The target is a CBM20 domain-containing protein from Thermus.

Target sequence: MLGLAACTPPVGTGDKVEVTFKVTNVPQDYTAVYLAGDFTSWNTSPIKMSPVPGETGSFQTKVTLDTGMRIHYKYVGSTDGNFNWAGAESFDRGINRSSLITDEGNGKATIVNEWNKQGRANKTPFTVNAIRLEATPPQGFTGTVHVAGVMNGWNHEAMTQVGGKWVKEITLDQPVEVLPDAAIQVNRVDYSPWLEYKYTAGSWDDVEDPTPPTGQGDGNRIAYAYKVENEVLIMEDTIKGFK

Starting binder sequence: MSNIDRILDALYEYYDEYGYDSTEGDEFYDHVEDIAEELGIPEDVLEDDAVFNTIQGERQEYVYANR

A model of the two together, with the target as the first chain:
């Protein structure tokens, strides 16, 4: 199925969703708009969007993405039709937009954004003292969910089962401020400052599969400030399966 | 060499020595400002959204292409 039929109708509740991206209120001096994100390898293969007939300043495109994929993306305007980051919608702290891709009906979903009005400059940071991972296991799974990541040196750590979910709480050495929807920055030991992690059933032979829904190829899961309660950042993850 | 190129070169040199930092958010923003200050680049250069957008975008591709 993957990559075989760009115009094939989506199959109901399958692994794929046809997402319509629509951006509105684009400054009128931009004659073109591109969609760039982790699913386009940013500026490697950005997608030129089509003007919406009868709606000045609106552009749209359709992209087929995996169910459960968390995407990060940005709209990029152009005055000459060529992609150039200079025309990207601006946010003070360079934070990308994000969305969790789900089937909103019949294998389809819609993302509508206003140009530049979704910016992080209008958001109050969260203070985070802890990160709580809550993983829903695959249907029918009877083993123990483990998590490996930056916080435990990539060792397989058995999680605690609570109310049908598997839980791991990570206490931070000091409070961290993070904007809503941004990746929390808790570590500088490896290639990135993020909390990166992956679920397993106790070994790398039993690692979560399909690949984590980050949109970055074989990338790890990354903790994002999508939900913060009482200074606890909560990741509500779904594990689709184990190898 | 443009101010953007000078900042990018400094970021890439840092990454070669210490590893990557965030492609977005407060730590990225603060790092770019610190580099600009060290290079003697005027503060108002970074107030131009086009400058920040370009630095973030070029760097983001670099980081993710080399992970």
């Amino acid at each position: 199925m993957l990559g075989l039929a760009a115009c094939t109708p989506p199959v109901g509740t399958g692994d794929k969703v046809e997402v319509t991206f629509k951006v509105t209120n684009v400054p009128q001096d931009y004659t073109a708009v591109y969609l760039a994100g982790d699913f386009t390898s940013w500026n490697t293969s950005p997608i030129k969007m089509s003007p919406v007939p009868g709606e000045t300043g609106s552009f749209q495109t359709k992209v087929t993405l995996d169910t459960g994929m968390r995407i990060h993306y940005k709209y990029v305007g152009s005055t000459d039709g060529n992609f150039n980051w200079a025309g990207a919608e601006s946010f003070d702290r360079g934070i990308n937009r994000s969305s969790l891709i789900t089937d909103e009906g019949n294998g389809k979903a819609t993302i509508v954004n206003e140009w530049n009005k979704q910016g992080r400059a209008n958001k109050t940071p969260f203070t985070v003292n802890a990160i709580r991972l809550e993983a829903t296991p695959p249907q029918g799974f009877t083993g123990t969910v483990h998590v490996a990541g930056v916080m435990n040196g990539w060792n397989h750590e058995a999680m605690t089962q609570v109310g049908g979910k598997w839980v791991k709480e990570i206490t931070l050495d000091q409070p961290v401020e993070v904007l809503p929807d941004a990746a929390i920055q808790v570590n500088r030991v490896d290639y990135s400052p993020w909390l990166e992690y992956k679920y397993t059933a106790g070994s790398w032979d039993d690692v979560e599969d399909p690949t984590p829904p980050t949109g970055q190829g074989d990338g790890n899961r990354i903790a994002y400030a999508y939900k913060v309660e009482n200074e606890v950042l909560i990741m509500e993850d779904t594990i689709k399966g184990f190898k | 060499m443009s101010n953007i190129d000078r900042i990018l070169d400094a970021l890439y040199e840092y990454y070669d020595e210490y590893g990557y930092d965030s492609t977005e958010g407060d730590e990225f923003y603060d790092h770019v400002e610190d580099i600009a200050e060290e290079l003697g680049i005027p503060e108002d250069v970074l107030e131009d959204d086009a400058v920040f957008n370009t630095i973030q975008g070029e760097r983001q591709e670099y980081v993710y292409a080399n992970r």

All structures and outcomes here were computed, so every statement about binding is a prediction rather than a measurement.

## Variant 1: Q56->I

Consider Q56->I, in the binder's fourth helix. Relative to the starting design, predicted affinity was neither raised nor lowered. The glutamine had hydrogen-bonded to target K74 and the G94 backbone, whereas isoleucine only grazed them. The binder moved and its Y64 met target S41, perhaps offsetting the loss. The starting design remained the parent.

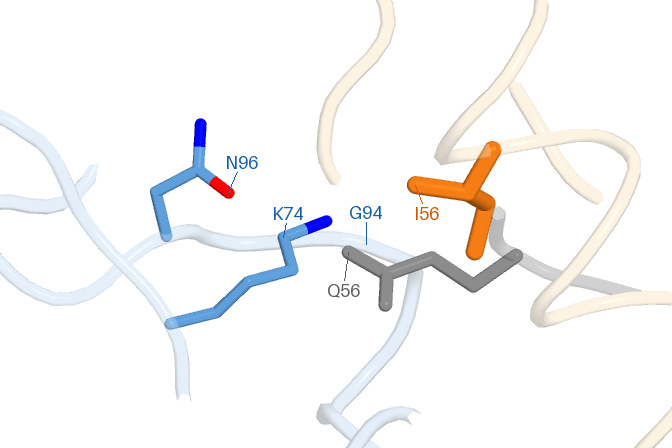
Q56->I near target K74, G94 and N96, with the old side chain gray, the new one orange and target residues blue. The close-ups each come from a single predicted structure, whose polar contacts are dashed; a bond that most other predictions lack is treated as absent in the text.

## Variant 2: Y20->F, D44->S, E61->Q

With Y20->F, D44->S and E61->Q, the binder was predicted to hold the target far more firmly. In a changed pose, loop residue 20 traded packing against target Y191 for a backbone hydrogen bond to R188. Residue 61, in helix 4, stayed against target N43 but bonded to its backbone instead of to T44. Residue 44, in helix 3, had no lasting contact in either form. No mutation could be credited alone, and all three entered the new parent.

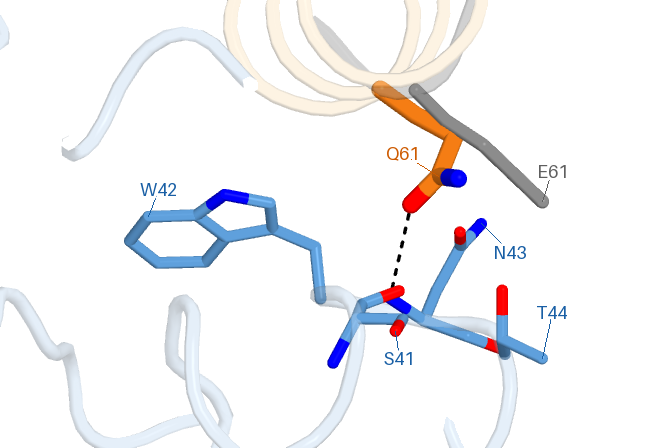
E61->Q beside target S41, W42, N43 and T44.

## Variant 3: S22->D, E24->Y

Where the loop mutations S22->D and E24->Y were made, predicted affinity fell sharply. E24 had rested against target I95 and A182 and bonded to the A183 backbone, but neither new residue held a contact. The binder repositioned, and its G25 and D26 lost their hydrogen bond and salt bridge to target R93, suggesting that this loop helped seat its neighbours.

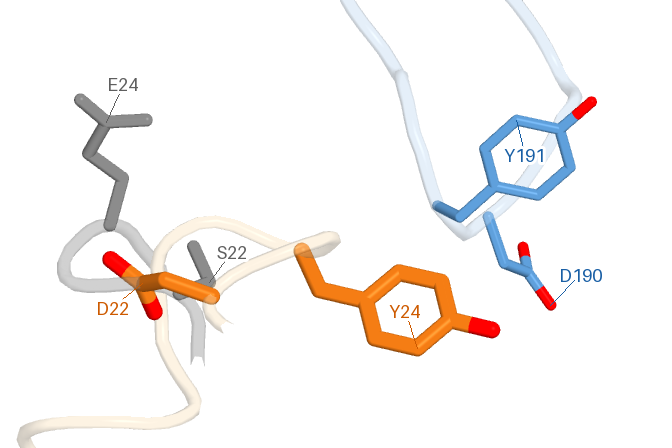
S22->D and E24->Y near target D190 and Y191, with the parent laid onto the new pose.

## Variant 4: E24->Y, Q61->E

Consider E24->Y paired with the reversion Q61->E. Predicted affinity was much lower than the parent's. The mutations altered residues that had met target I95 and N43, respectively, but the complex could not be placed reliably, leaving the cause uncertain.

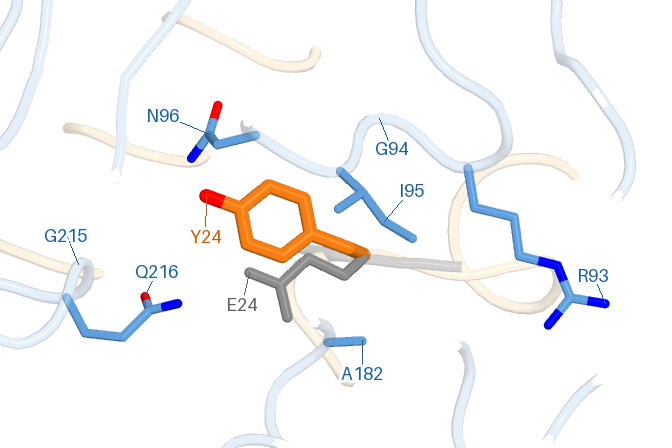
E24->Y near target R93, I95, N96 and Q216.

## Variant 5: R59->N

With R59->N in helix 4, the modelled binder held the target more firmly. Neither side chain kept a target contact, so the effect was presumably indirect. As the binder resettled, its E24 gained a hydrogen bond to target N96, while its N53 lost one to target S90. This variant became the parent.

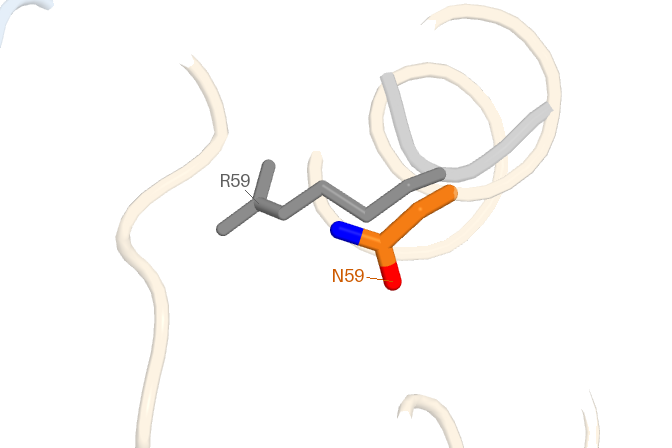
R59->N, with the parent laid onto the new pose and no target residue close enough to draw.

## Variant 6: D26->E, E33->R, Q60->R

Where D26->E, E33->R and Q60->R were combined, expected affinity dropped steeply, and no dependable pose emerged. In helix 2, D26 had only brushed target R93 and its surroundings, and E33 had no stable contact. Q60, in helix 4, had lain against target W42 and bonded to N96. A long, charged arginine may have fitted poorly there, though its effect was not isolated.

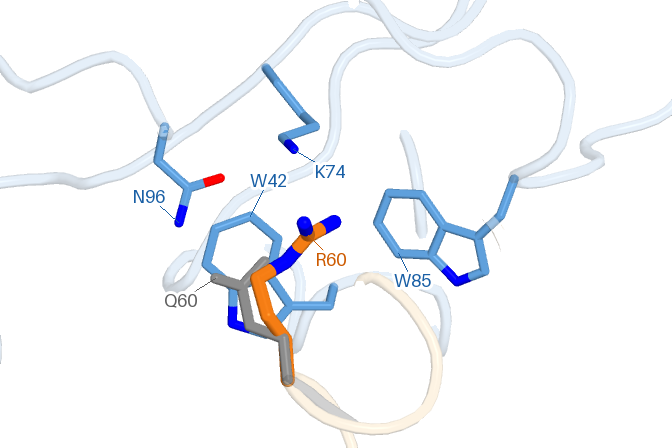
Q60->R near target W42, K74, W85 and N96, with the variant laid onto the parent's pose.

## Variant 7: Y29->A

Consider Y29->A, in helix 2. Predicted affinity was essentially unchanged. Alanine still touched target R93, and binder E33 formed a salt bridge with that arginine, while backbone bonds to target A86 and G94 disappeared. The aromatic ring seemed dispensable, but the mutation was not kept.

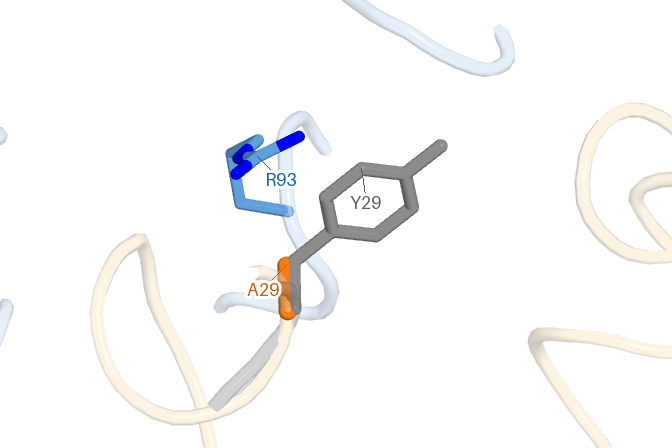
Y29->A beside target R93, with the parent laid onto the new pose.

## Variant 8: Y64->R

With Y64->R, late in helix 4, the predicted hold on the target was far weaker. Tyrosine had packed against target D38 and W42, and arginine retained only W42. Binder Q60 also lost target W42 and N96, and binder Q61 lost its bond to the target N43 backbone. The flat ring probably steadied this end of the helix better than a flexible side chain could.

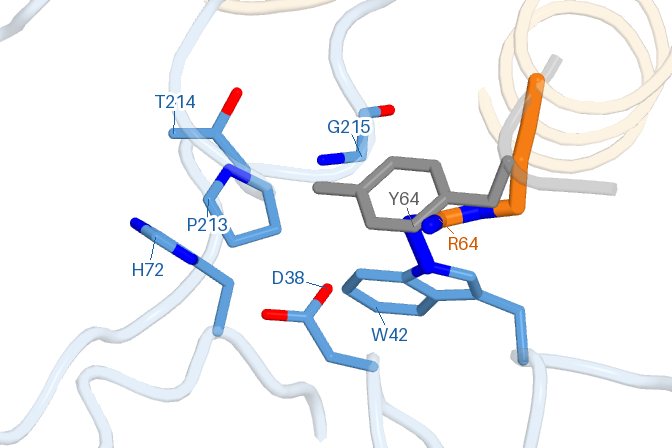
Y64->R near target D38, W42 and H72.

## Variant 9: Y15->K, N59->F

Where Y15->K in helix 1 accompanied N59->F in helix 4, predicted affinity climbed. Neither position engaged the target before or after. However, binder Y14, Y18 and F20 gathered against target Y191, while binder N53 let go of target A86. That aromatic cluster may explain the gain, though which mutation encouraged it was unclear. Both passed into the new parent.

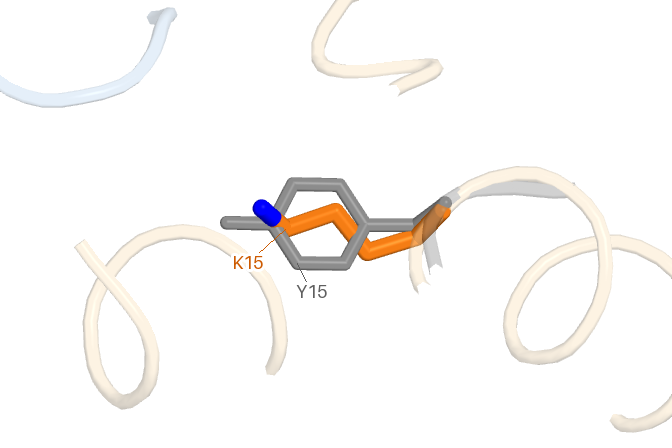
Y15->K, with the parent laid onto the new pose and no target residue near enough to draw.

## Variant 10: F20->Y, S22->N, Q61->E

Consider F20->Y, S22->N and Q61->E together. Predicted affinity was lowered relative to the parent. Residue 20 left target Y191, as did binder Y14. Residue 22 gave up target W194 and a hydrogen bond to Q216 for contact with D218, and binder D21 lost target G217. E61 still bonded to target N43 and T44, so the loop looked the likelier source of the decline.

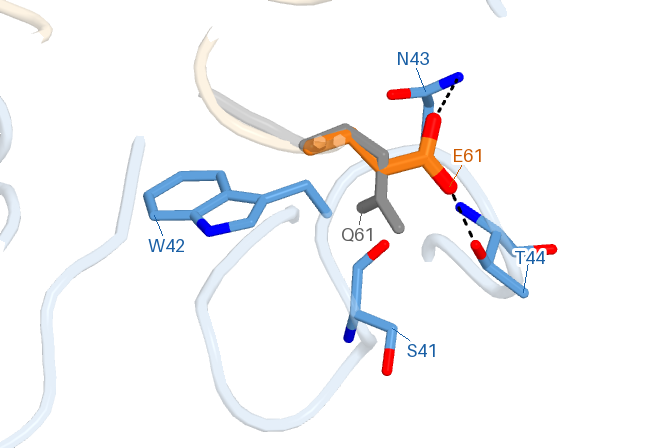
Q61->E beside target S41, W42, N43 and T44, with the parent laid onto the new pose.

## Variant 11: G19->P, Q60->L, R67->E

With G19->P, Q60->L and R67->E, the binder was expected to hold far less firmly, and its placement was unreliable. The original residues had lain near target Y191, W42 and D218, respectively. Proline could have strained the loop, leucine removed a polar amide, and a terminal glutamate could have repelled D218. These possibilities could not be separated.

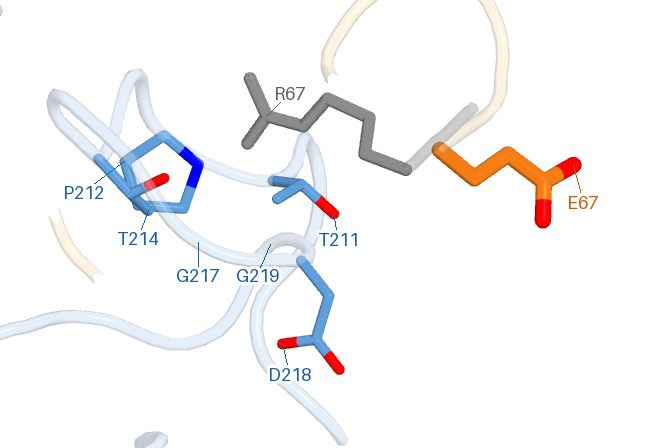
R67->E near target G217, D218 and G219, with the variant laid onto the parent's pose.

## Variant 12: A50->L

Where A50->L was made in helix 4, computed affinity fell a long way. Leucine still met target A86, but binder Y14, D21 and E24 lost contact or hydrogen bonds with target Y191, G217 and N96, respectively. The extra bulk may have nudged the whole binder out of register.

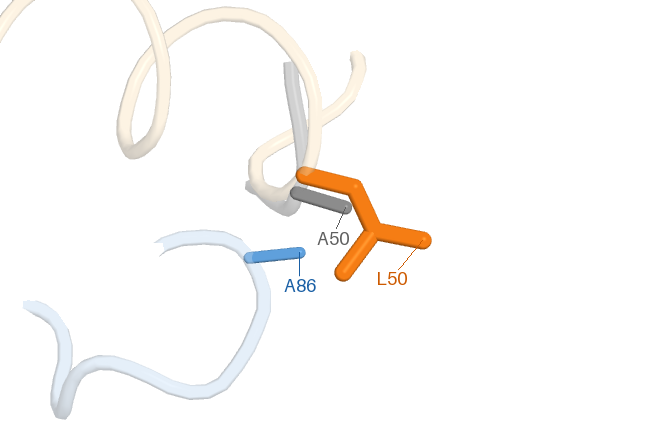
A50->L against target A86.

## Variant 13: E27->Q, Q60->F

Consider E27->Q, in helix 2, with Q60->F. Predicted affinity was greatly reduced. Residue 27 kept target P193 and added a bond to the D190 backbone, and residue 60 kept target W42. Yet binder Y14 lost target Y191, and the binder loop lost backbone bonds to target Q216 and G217. Those distant losses apparently outweighed the local gain.

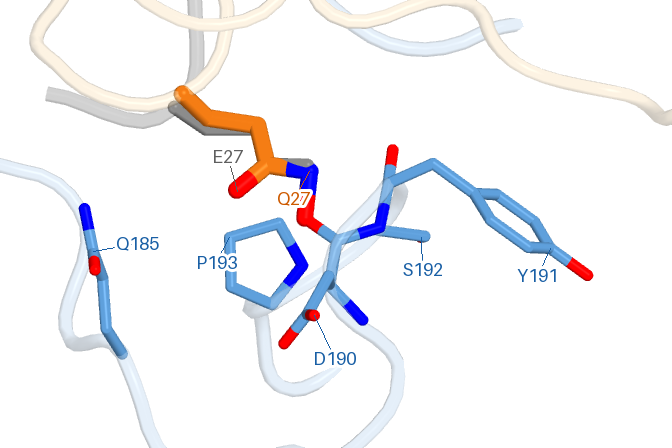
E27->Q near target D190, Y191 and P193.

## Variant 14: G57->L

With G57->L in helix 4, the predicted hold was much weaker, and no trustworthy complex was obtained. Glycine had sat in light contact with target N43 and W85. There was probably too little room for leucine where the helix passed this surface.

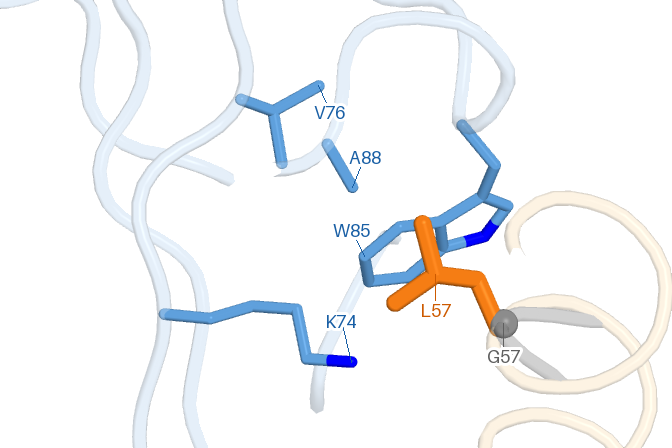
G57->L near target K74, V76, W85 and A88, with the variant laid onto the parent's pose.

## Variant 15: V63->I

Where V63->I added a methylene to helix 4, predicted affinity declined steeply. Valine had grazed target G217, and isoleucine also brushed D218, while binder Y64 lost its bond to the target D38 backbone. These modest changes did not explain so large a drop.

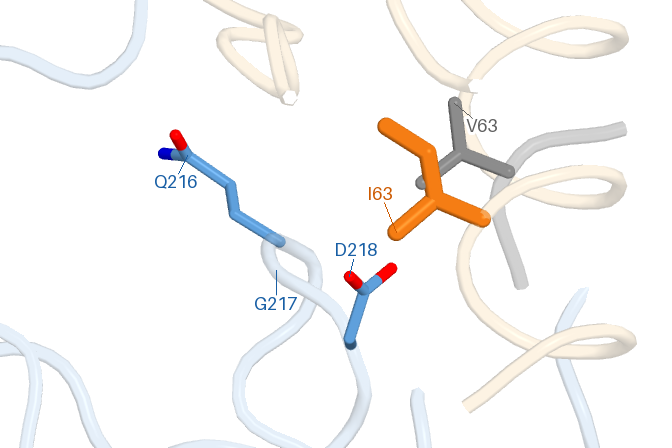
V63->I beside target Q216, G217 and D218.

## Variant 16: D21->T, E24->Q

Consider the loop mutations D21->T and E24->Q. Predicted affinity stayed about level. T21 kept the backbone bond to target G217 and removed a like charge beside D218. Q24 kept target I95 and the bonds to N96, though not those to Y224 and Q216. Neither acidic charge appeared essential, at least when both were removed together. The parent was retained.

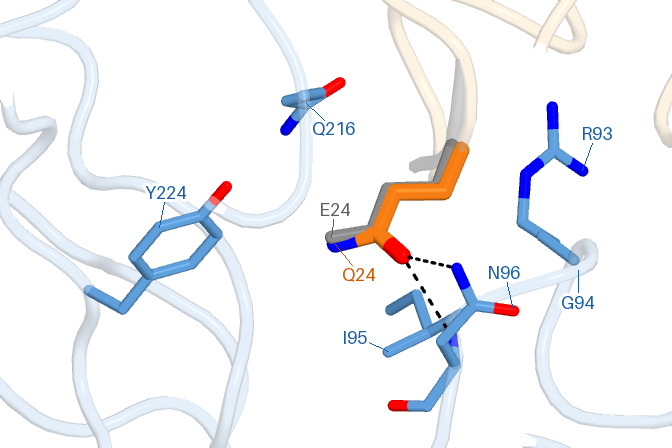
E24->Q among target I95, N96, Q216 and Y224.

## Variant 17: E24->Y, E58->R

With E24->Y and E58->R, the modelled binder held far less firmly. Y24 reached target I95, Q216 and Y224 but lost the bonds to N96. In helix 4, R58 only skimmed target W85, against which glutamate had packed. Contacts with target Y191 and G217 also suffered. Tyrosine at 24 had now accompanied three large predicted losses, implicating it without isolating it.

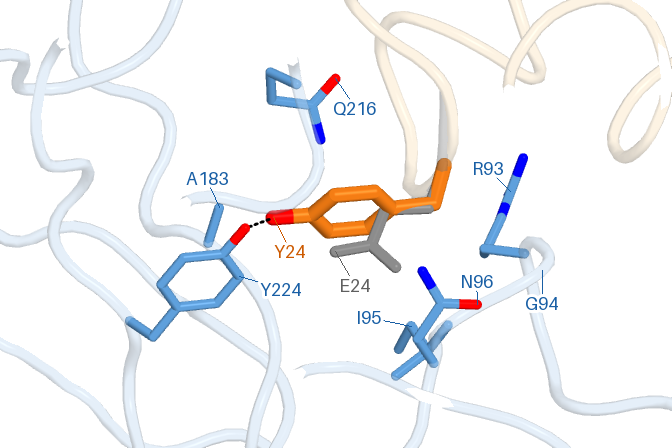
E24->Y among target I95, N96, Q216 and Y224.

## Variant 18: Q60->W

Where Q60->W was made alone, predicted affinity dropped heavily. Tryptophan still lay against target W42, but binder Y14 and F20 left target Y191, and binder D21 lost its bond to target G217. As may have happened with phenylalanine, the ring seemed to keep the local contact at the expense of the wider fit.

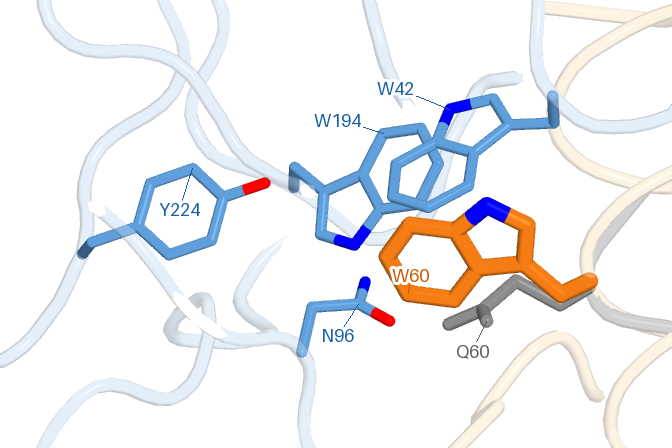
Q60->W near target W42, N96, W194 and Y224, with the parent laid onto the new pose.

## What the target favors

Variant 9 was the best design, with a confidently modelled interface and far stronger predicted binding than the start. It carried Y15->K, Y20->F, D44->S, R59->F (by way of asparagine) and E61->Q.

Final binder sequence: MSNIDRILDALYEYKDEYGFDSTEGDEFYDHVEDIAEELGIPESVLEDDAVFNTIQGEFQQYVYANR

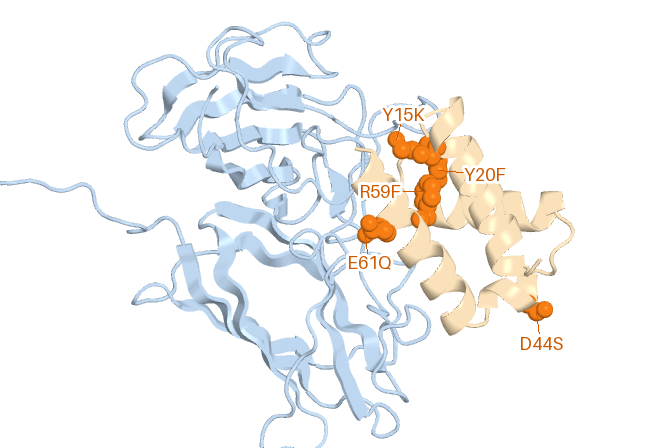
The final complex, with the target pale blue, the binder pale orange and side chains that differ from the start as orange spheres.

The predictions favored a binder that engaged several target loops at once. On one side, aromatic binder residues 14, 18 and 20 surrounded target Y191, while the loop from 21 to 25 made backbone bonds to target G217, Q216 and R93. Position 24 suited glutamate or glutamine bonding to target N96. Acidic residues at 26 and 30 paired with target R93, and position 29 needed no ring.

Along helix 4, the predictions favored alanine at 50, glycine at 57 and valine at 63. They also favored glutamine at 60 and tyrosine at 64 against target W42, and probably glutamine at 61 beside target N43 and T44. Position 56 tolerated isoleucine, and position 59 mattered without touching the target.

The predictions argued against enlarging 50, 57 or 63, placing arginine at 64, and probably placing tyrosine at 24. Every variant that replaced Q60 fared far worse, though only tryptophan was tried alone. Above all, they disfavored added bulk that preserved a local contact while loosening the hold on target Y191 and G217.